Client: My target is a DUF982 domain-containing protein from Mesorhizobium. The site is mostly helical, with hydrophobic side chains among charged ones and a loop alongside.

The target sequence is: MMDNKPFEKPVVVELGHVGKYREIRSTQETAECLMTVWPLNRGPRHRDALDTCLKVLEGYRSTADARRALVEAAKESDVLVPEERLSDGRLPEDKLPEGKLPQGKLH

The starting design, an 87-residue minibinder, is: SRARRAMRRRVMRALRRMEAAIGTARFRALVRFFKDMSDREFNAIYDEAEREARREGISLYNAFMLLLKDAFHEYMRRERRRRGIPQ

Predicted complex (target, then binder):
């Protein structure tokens, strides 16, 4: 049976370095990120997300549950990329024409 | 023991399912790390997972996976240091 069903919408996270985005599209990708590359400032939402993913892989929970849990873990660790920085599920390349390097919405 | 062997099989199955979907080099290293793990090392993680599960009110399986992740992270940090790789 397919337990690799894609999320209805991908979740984009910024992992490792500023501007290094990862588009997460499935429960398996979620679990892999939580197991291998998740930042050290994690907490109970990381634990809950891994638990949820494991249950989805065993057929006890839905992919929608895994997606919601991933979003919460990403918020907890301050790695969730907001929708306003994305267009229609694509990951735009950020360009800084002036060479300034501010954080947030200006650049 | 029977429970420990069942846990080892369950964890290996879950890791292989994740590997089949992604297959990154880092995740393949995690799978190899667990596959090559000695019985002594496995049992040490299992014993700590029992304590963690009771303390946090989570399943033994969830606790084991969290502790496996921590063990792998430390292993990778030591390997990078031994090879002189930054990070």
């Amino acid at each position: 049976m397919m337990d690799n069903k894609p999320f209805e919408k991908p979740v984009v996270v910024e992992l490792g370095h500023v501007g290094k985005y990862r588009e997460i599209r499935s429960t398996q990708e979620t679990a892999e990120c939580l197991m291998t590359v998740w930042p050290l400032n994690r907490g109970p939402r990381h634990r809950d997300a891994l638990d949820t993913c494991l249950k989805v892989l065993e057929g006890y929970r839905s992919t929608a549950d895994a997606r919601r849990a991933l979003v919460e873990a990403a918020k907890e660790s301050d790695v969730l990329v907001p929708e306003e920085r994305l267009s229609d599920g694509r990951l735009p390349e950020d360009k800084l024409p002036e060479g300034k390097l501010p954080q947030g919405k200006l650049h | 023991s029977r429970a420990r062997r069942a846990m080892r099989r369950r964890v290996m199955r879950a890791l292989r399912r994740m590997e089949a979907a992604i297959g990154t080099a880092r995740f393949r290293a995690l799978v190899r790390f667990f596959k090559d793990m000695s019985d002594r090392e496995f049992n040490a993680i299992y014993d700590e997972a029992e304590r963690e599960a009771r303390r946090e009110g989570i399943s033994l399986y969830n606790a084991f996976m969290l502790l496996l992740k921590d063990a792998f992270h430390e292993y990778m940090r030591r390997e990078r240091r031994r090879r002189g790789i930054p990070q």

How do they fit together?

Consultant: All structures and binding effects here are computed, not measured, and may be mistaken. The binder's first two helices lie against the target's helical stretch from Q28 to T36. Its fourth helix meets target M35, the loop residue R42 and the helix carrying H46, R47, D51 and L54. I mark target residues as such; all others are the binder's.

Client: What does A21L/L66Y do?

Consultant: A21, in helix 1, rests against target Q28, and L66, in helix 4, against target R47 and L50. Predicted binding is much weaker than for the start, and the variant has no reliable placement. Both side chains grow, so crowding is plausible, but neither edit can be blamed separately.

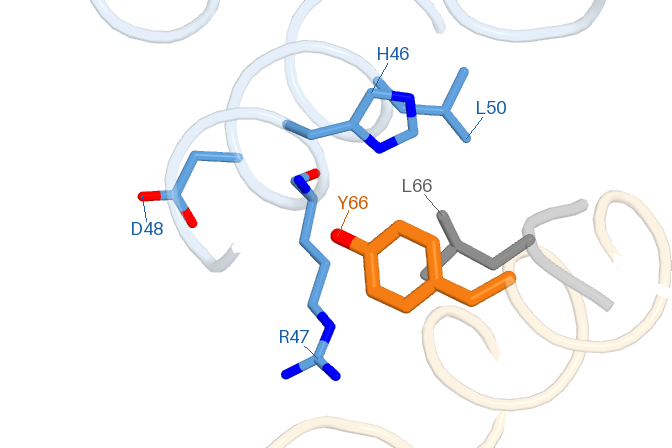
L66Y is shown near target H46, R47 and L50, with the old side chain gray, the new one orange and target residues blue. Dashes in these pictures mark polar contacts in a single prediction; the description keeps to bonds found in a majority of the models.

Client: What about L30A?

Consultant: L30, in helix 2, touches target M35. The edit is expected to reduce affinity sharply, and no dependable complex emerges. Alanine is probably too short to keep the hydrophobic contact with the methionine.

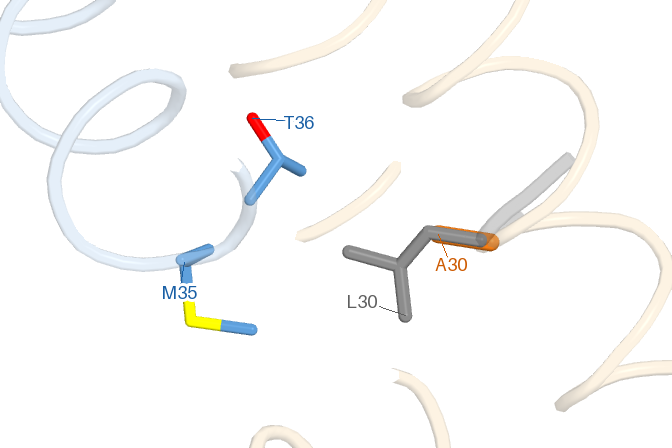
L30A is overlaid on the earlier design's pose beside target M35 and T36.

Client: How does N62D fare?

Consultant: N62, in helix 4, lies against target D51. This variant is a poorer predicted binder, and its position on the target is uncertain. Aspartate keeps roughly the same shape but adds a negative charge, which the target's aspartate likely repels.

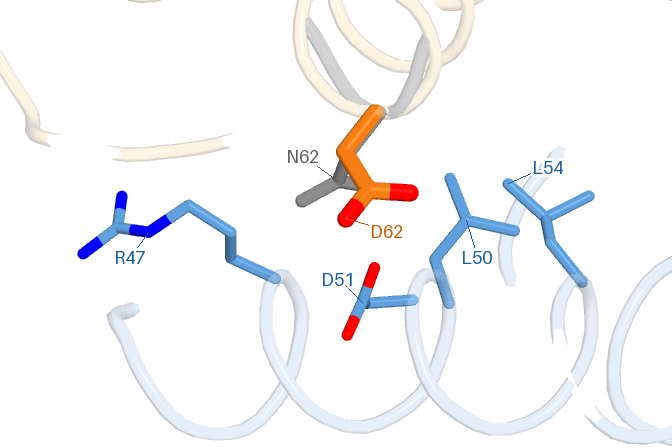
N62D is placed on the earlier pose near target R47, L50, D51 and L54.

Client: And R26Q?

Consultant: R26, in helix 2, leans on target T36. The edit is predicted to be very harmful, leaving no trustworthy bound arrangement. Arginine's reach or positive charge may matter, though the threonine contact alone does not explain so large a loss.

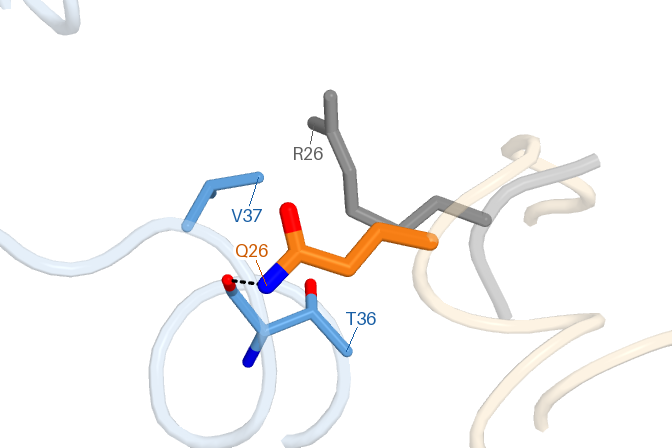
R26Q appears with target T36 and V37.

Client: What happens with D70Q?

Consultant: D70, in helix 4, forms a salt bridge with target R42. Predicted binding becomes far weaker, with no clear docking geometry. Glutamine can make hydrogen bonds but is neutral, so the lost charge pairing is the likely cause.

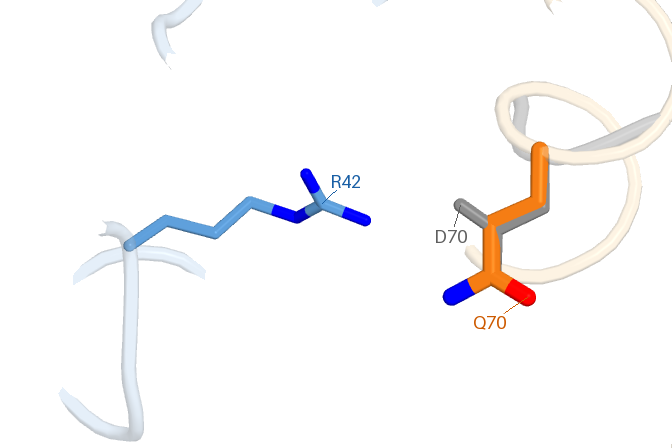
D70Q is superimposed on the earlier pose next to target R42.

Client: What is the effect of K69Y?

Consultant: K69, also in helix 4, touches target M35 and H46, close to the like charge of target R42. Tyrosine makes a much poorer predicted binder that cannot be placed with confidence. It removes a possible repulsion, but its rigid ring may fit badly where a flexible chain fits.

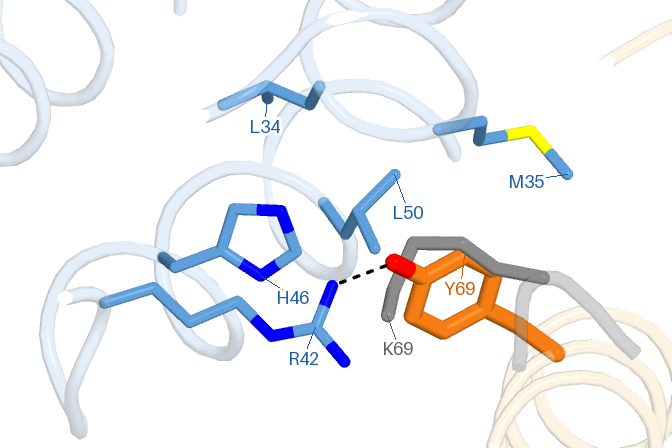
K69Y is drawn among target L34, M35, R42 and H46.

Client: How about L15I/L30M?

Consultant: L15, in helix 1, has no consistent contact with the target, while L30 meets target M35. Together the edits are expected to reduce affinity greatly, and the bound position is unresolved. Methionine might pack less snugly, or the beta-branched isoleucine might disturb the binder's own helix; the pair cannot distinguish these. The start remains the best design so far.

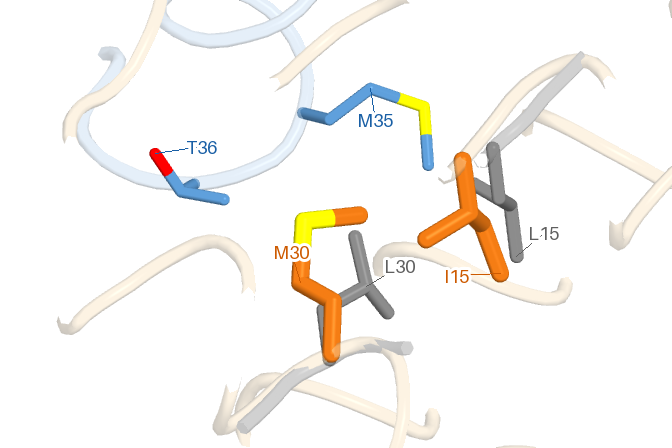
L15I/L30M is overlaid on the earlier pose with target M35 and T36.

Client: What does Y61L/K69R do?

Consultant: Y61, in helix 4, rests on target L54, and K69 on target M35 and H46. Predicted binding is much stronger, so this becomes the best design so far and both edits carry forward. L61 still touches target L54. R69 keeps lysine's contacts and adds hydrogen bonds to the backbone of target L34, W38 and P39, although target R42 remains close. L66 also gains contact with target R42.

Arginine's guanidinium group can donate hydrogen bonds in several directions, which probably suits the backbone carbonyls where the target helix gives way to a loop. Because the edits come together, neither gets sole credit.

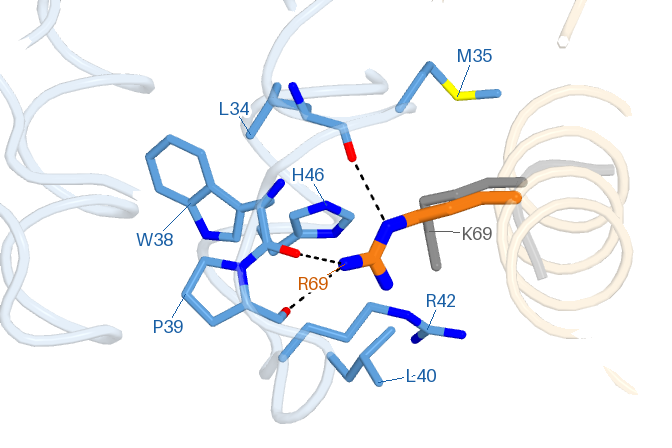
K69R is shown with target L34, M35, W38, P39, R42 and H46.

Client: On that design, what about R69H?

Consultant: R69 makes those backbone bonds and touches target M35 and H46. Histidine is predicted to be very harmful. It retains only the contact with target M35, and N62 loses a hydrogen bond to the backbone of target R47. The short ring probably cannot reach the carbonyls that arginine does.

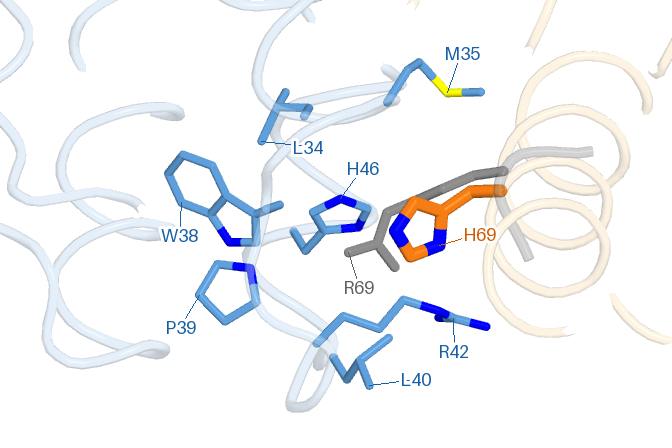
R69H appears among target L34, M35, W38, P39 and H46.

Client: And F27R?

Consultant: F27, in helix 2, lies against target E32. Predicted binding is weaker than for the best design so far. R27 touches the same glutamate without forming a salt bridge. In helix 1, M18 trades target L57 for target M35, while A21 and I22 lose contact with target Q28 and E29, respectively. The position seems to favor nonpolar packing despite the neighboring acid.

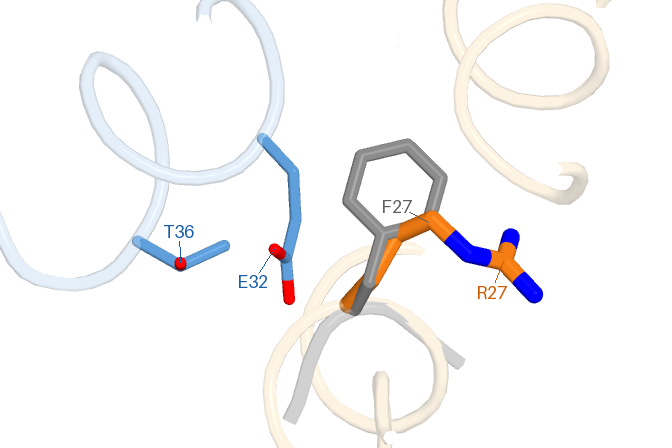
F27R is drawn beside target E32 and T36.

Client: How does R69Q compare?

Consultant: R69 bonds to the backbone of target L34, W38 and P39. With glutamine, the variant is a far poorer predicted binder. Q69 bonds to the backbone of target L34 and M35 and touches that methionine, but misses the loop. Contacts from L66 to target R42 and from H73 to target L40 also disappear. This suggests that reaching the loop matters, beyond simply offering a hydrogen bond donor.

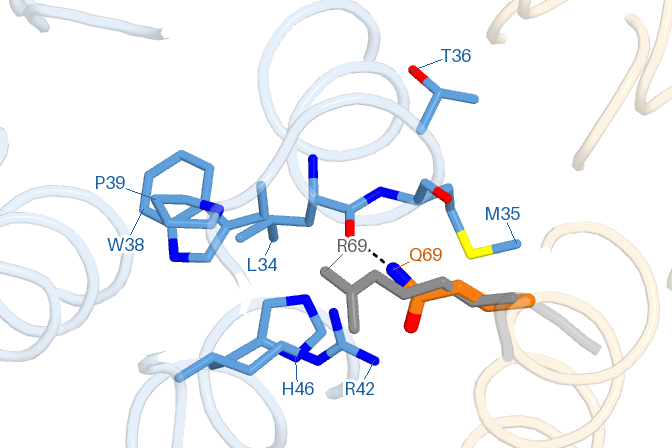
R69Q is shown near target L34, M35, W38 and P39.

Client: What happens with F27D?

Consultant: Again the edit replaces the ring lying against target E32. It is expected to reduce affinity severely, and no reliable complex results. Aspartate removes nonpolar surface and brings a negative charge toward the glutamate, and both probably contribute.

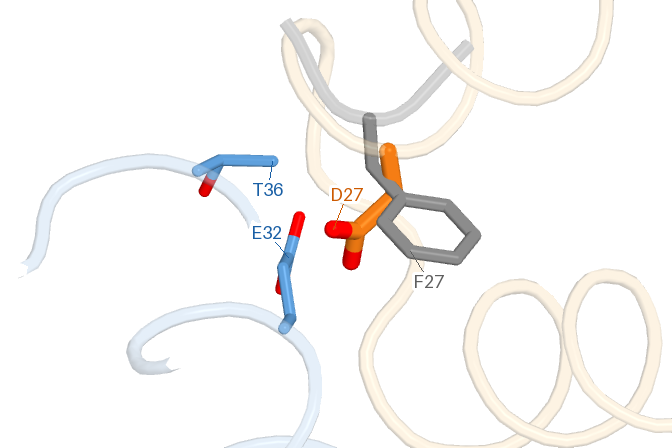
F27D is placed on the earlier pose by target E32 and T36.

Client: What about T24S/L66E?

Consultant: T24, in the loop after helix 1, touches and hydrogen bonds to target E32. L66 contacts target R42, R47 and L50. The pair is predicted to be harmful. S24 keeps the hydrogen bond but loses the packing. E66 forms a salt bridge with target R42 and hydrogen bonds to target H46 and the backbone of target R47, yet leaves target L50.

Elsewhere, some contacts appear, but R10 loses its salt bridge with target E58, M18 leaves target L57 and M65 leaves target L54. The new polar bonds may not repay these losses, though each edit's share is unknown.

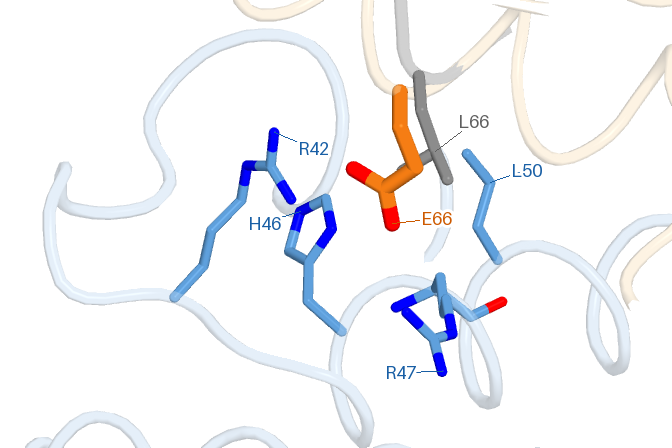
L66E appears with target R42, H46, R47 and L50.

Client: And F27I?

Consultant: F27's partner is still target E32. Isoleucine is expected to enhance affinity, so F27I joins Y61L/K69R in the best design so far. I27 keeps that contact. M18 now meets target E32 and M35 in place of target L57, and L66 loses contact with target R42. A smaller hydrophobic side chain may let helix 1 settle more favorably, without the charge of arginine or aspartate.

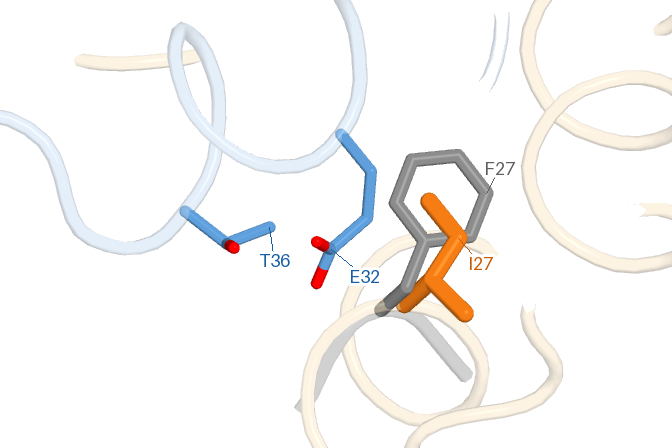
F27I is drawn next to target E32 and T36.

Client: From there, what does R17N/R26K do?

Consultant: R17, in helix 1, forms a salt bridge with target D3, and R26 rests on target T36 and V37. Predicted binding is about the same, so the pair is not carried forward. N17 loses the bridge and only grazes target Q28, while K26 keeps target T36. The bridge looks dispensable, and lysine may supply a reach or charge that glutamine lacks, although the two edits could offset each other.

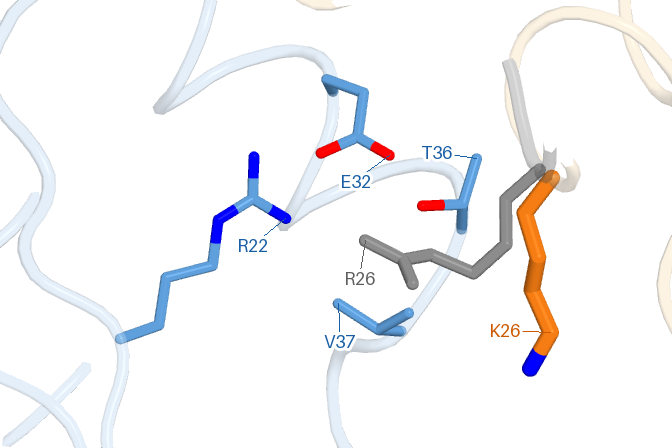
R26K is shown with target R22, E32, T36 and V37.

Client: How does M18N fare?

Consultant: M18 nestles against target A31, E32 and M35. Asparagine gives a much poorer predicted binder with no convincing placement. A short polar amide is probably a bad substitute for a flexible hydrophobic chain on this patch.

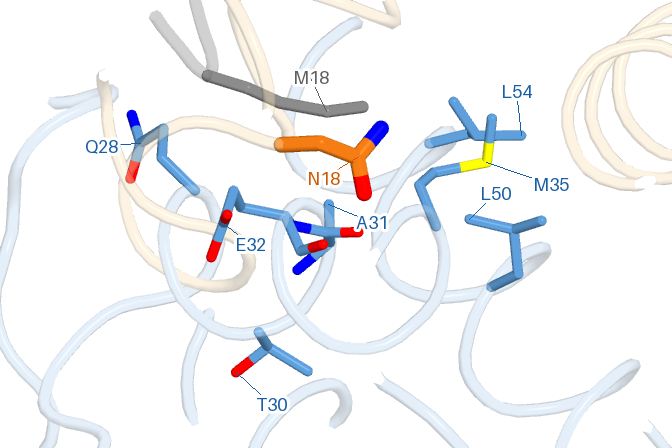
M18N is superimposed on the earlier pose near target A31, E32 and M35.

Client: What is the effect of N62K?

Consultant: N62 touches target D51 and hydrogen bonds to the backbone of target R47. The edit is predicted to be highly harmful. K62 touches both residues but loses the bond and puts its positive charge near the arginine. Target R47 also loses its salt bridge with E56 and its contact with I58. Together with N62D, this suggests that a spot between opposite charges suits a neutral amide.

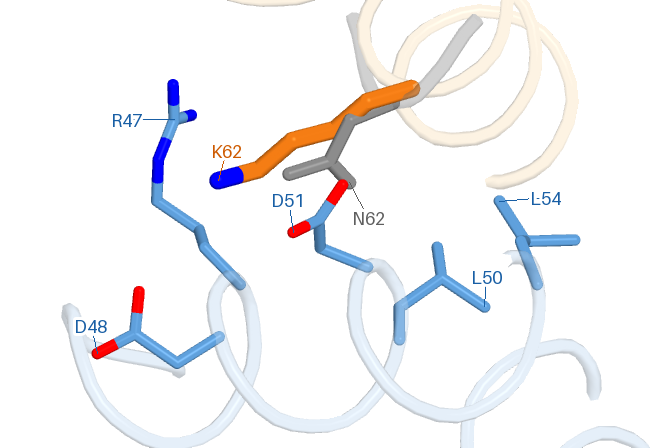
N62K appears among target R47, L50, D51 and L54.

Client: How about D70E?

Consultant: D70 pairs with target R42. The edit is predicted to be harmless but brings no gain, so aspartate stays. E70 preserves the salt bridge. Given the result for D70Q, charge appears to matter more here than length.

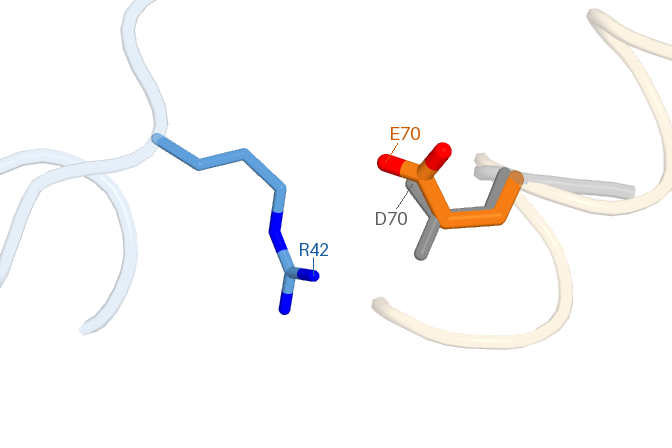
D70E is drawn beside target R42.

Client: And L30Y/H73I?

Consultant: L30 contacts target M35, and H73, in helix 4, contacts target L40. Predicted binding is far weaker. Both new side chains keep those partners, and Y30 also reaches target T36. However, M18 loses target E32, and R69 shifts its packing from target H46 to target W38. The bulky tyrosine may displace neighboring contacts, but H73I could also be responsible.

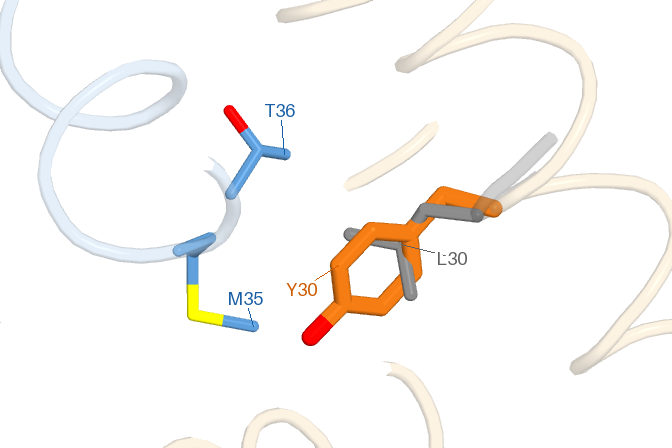
L30Y is shown against target M35 and T36.

Client: Which design is best overall?

Consultant: It is F27I/Y61L/K69R, with much stronger predicted binding than the start and a confidently modelled interface.

Its sequence is: SRARRAMRRRVMRALRRMEAAIGTARIRALVRFFKDMSDREFNAIYDEAEREARREGISLLNAFMLLLRDAFHEYMRRERRRRGIPQ

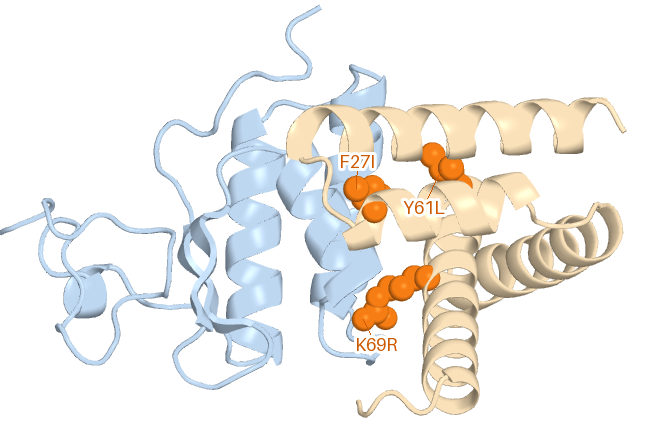
The whole final complex shows the target in pale blue and the binder in pale orange, with side chains that differ from the start as orange spheres.

Client: What does this target want from a binder?

Consultant: The predictions favor hydrophobic packing around target M35, supplied by M18, L30 and M65, with a compact isoleucine at position 27 against target E32. Along helix 4, they favor arginine at 69 reaching the backbone of target L34, W38 and P39, either acid at 70 facing target R42, and neutral asparagine at 62 between target R47 and D51. Leucines at 61 and 66 cover target L54 and L50, though neither position is edited alone. Position 26 appears to suit a long, positive side chain.

They disfavor charge at 27 or 62, a short polar residue at 18, glutamine at 26 or 70, and tyrosine, histidine or glutamine at 69. L30 is best kept, since every variant that changes it is a much poorer predicted binder.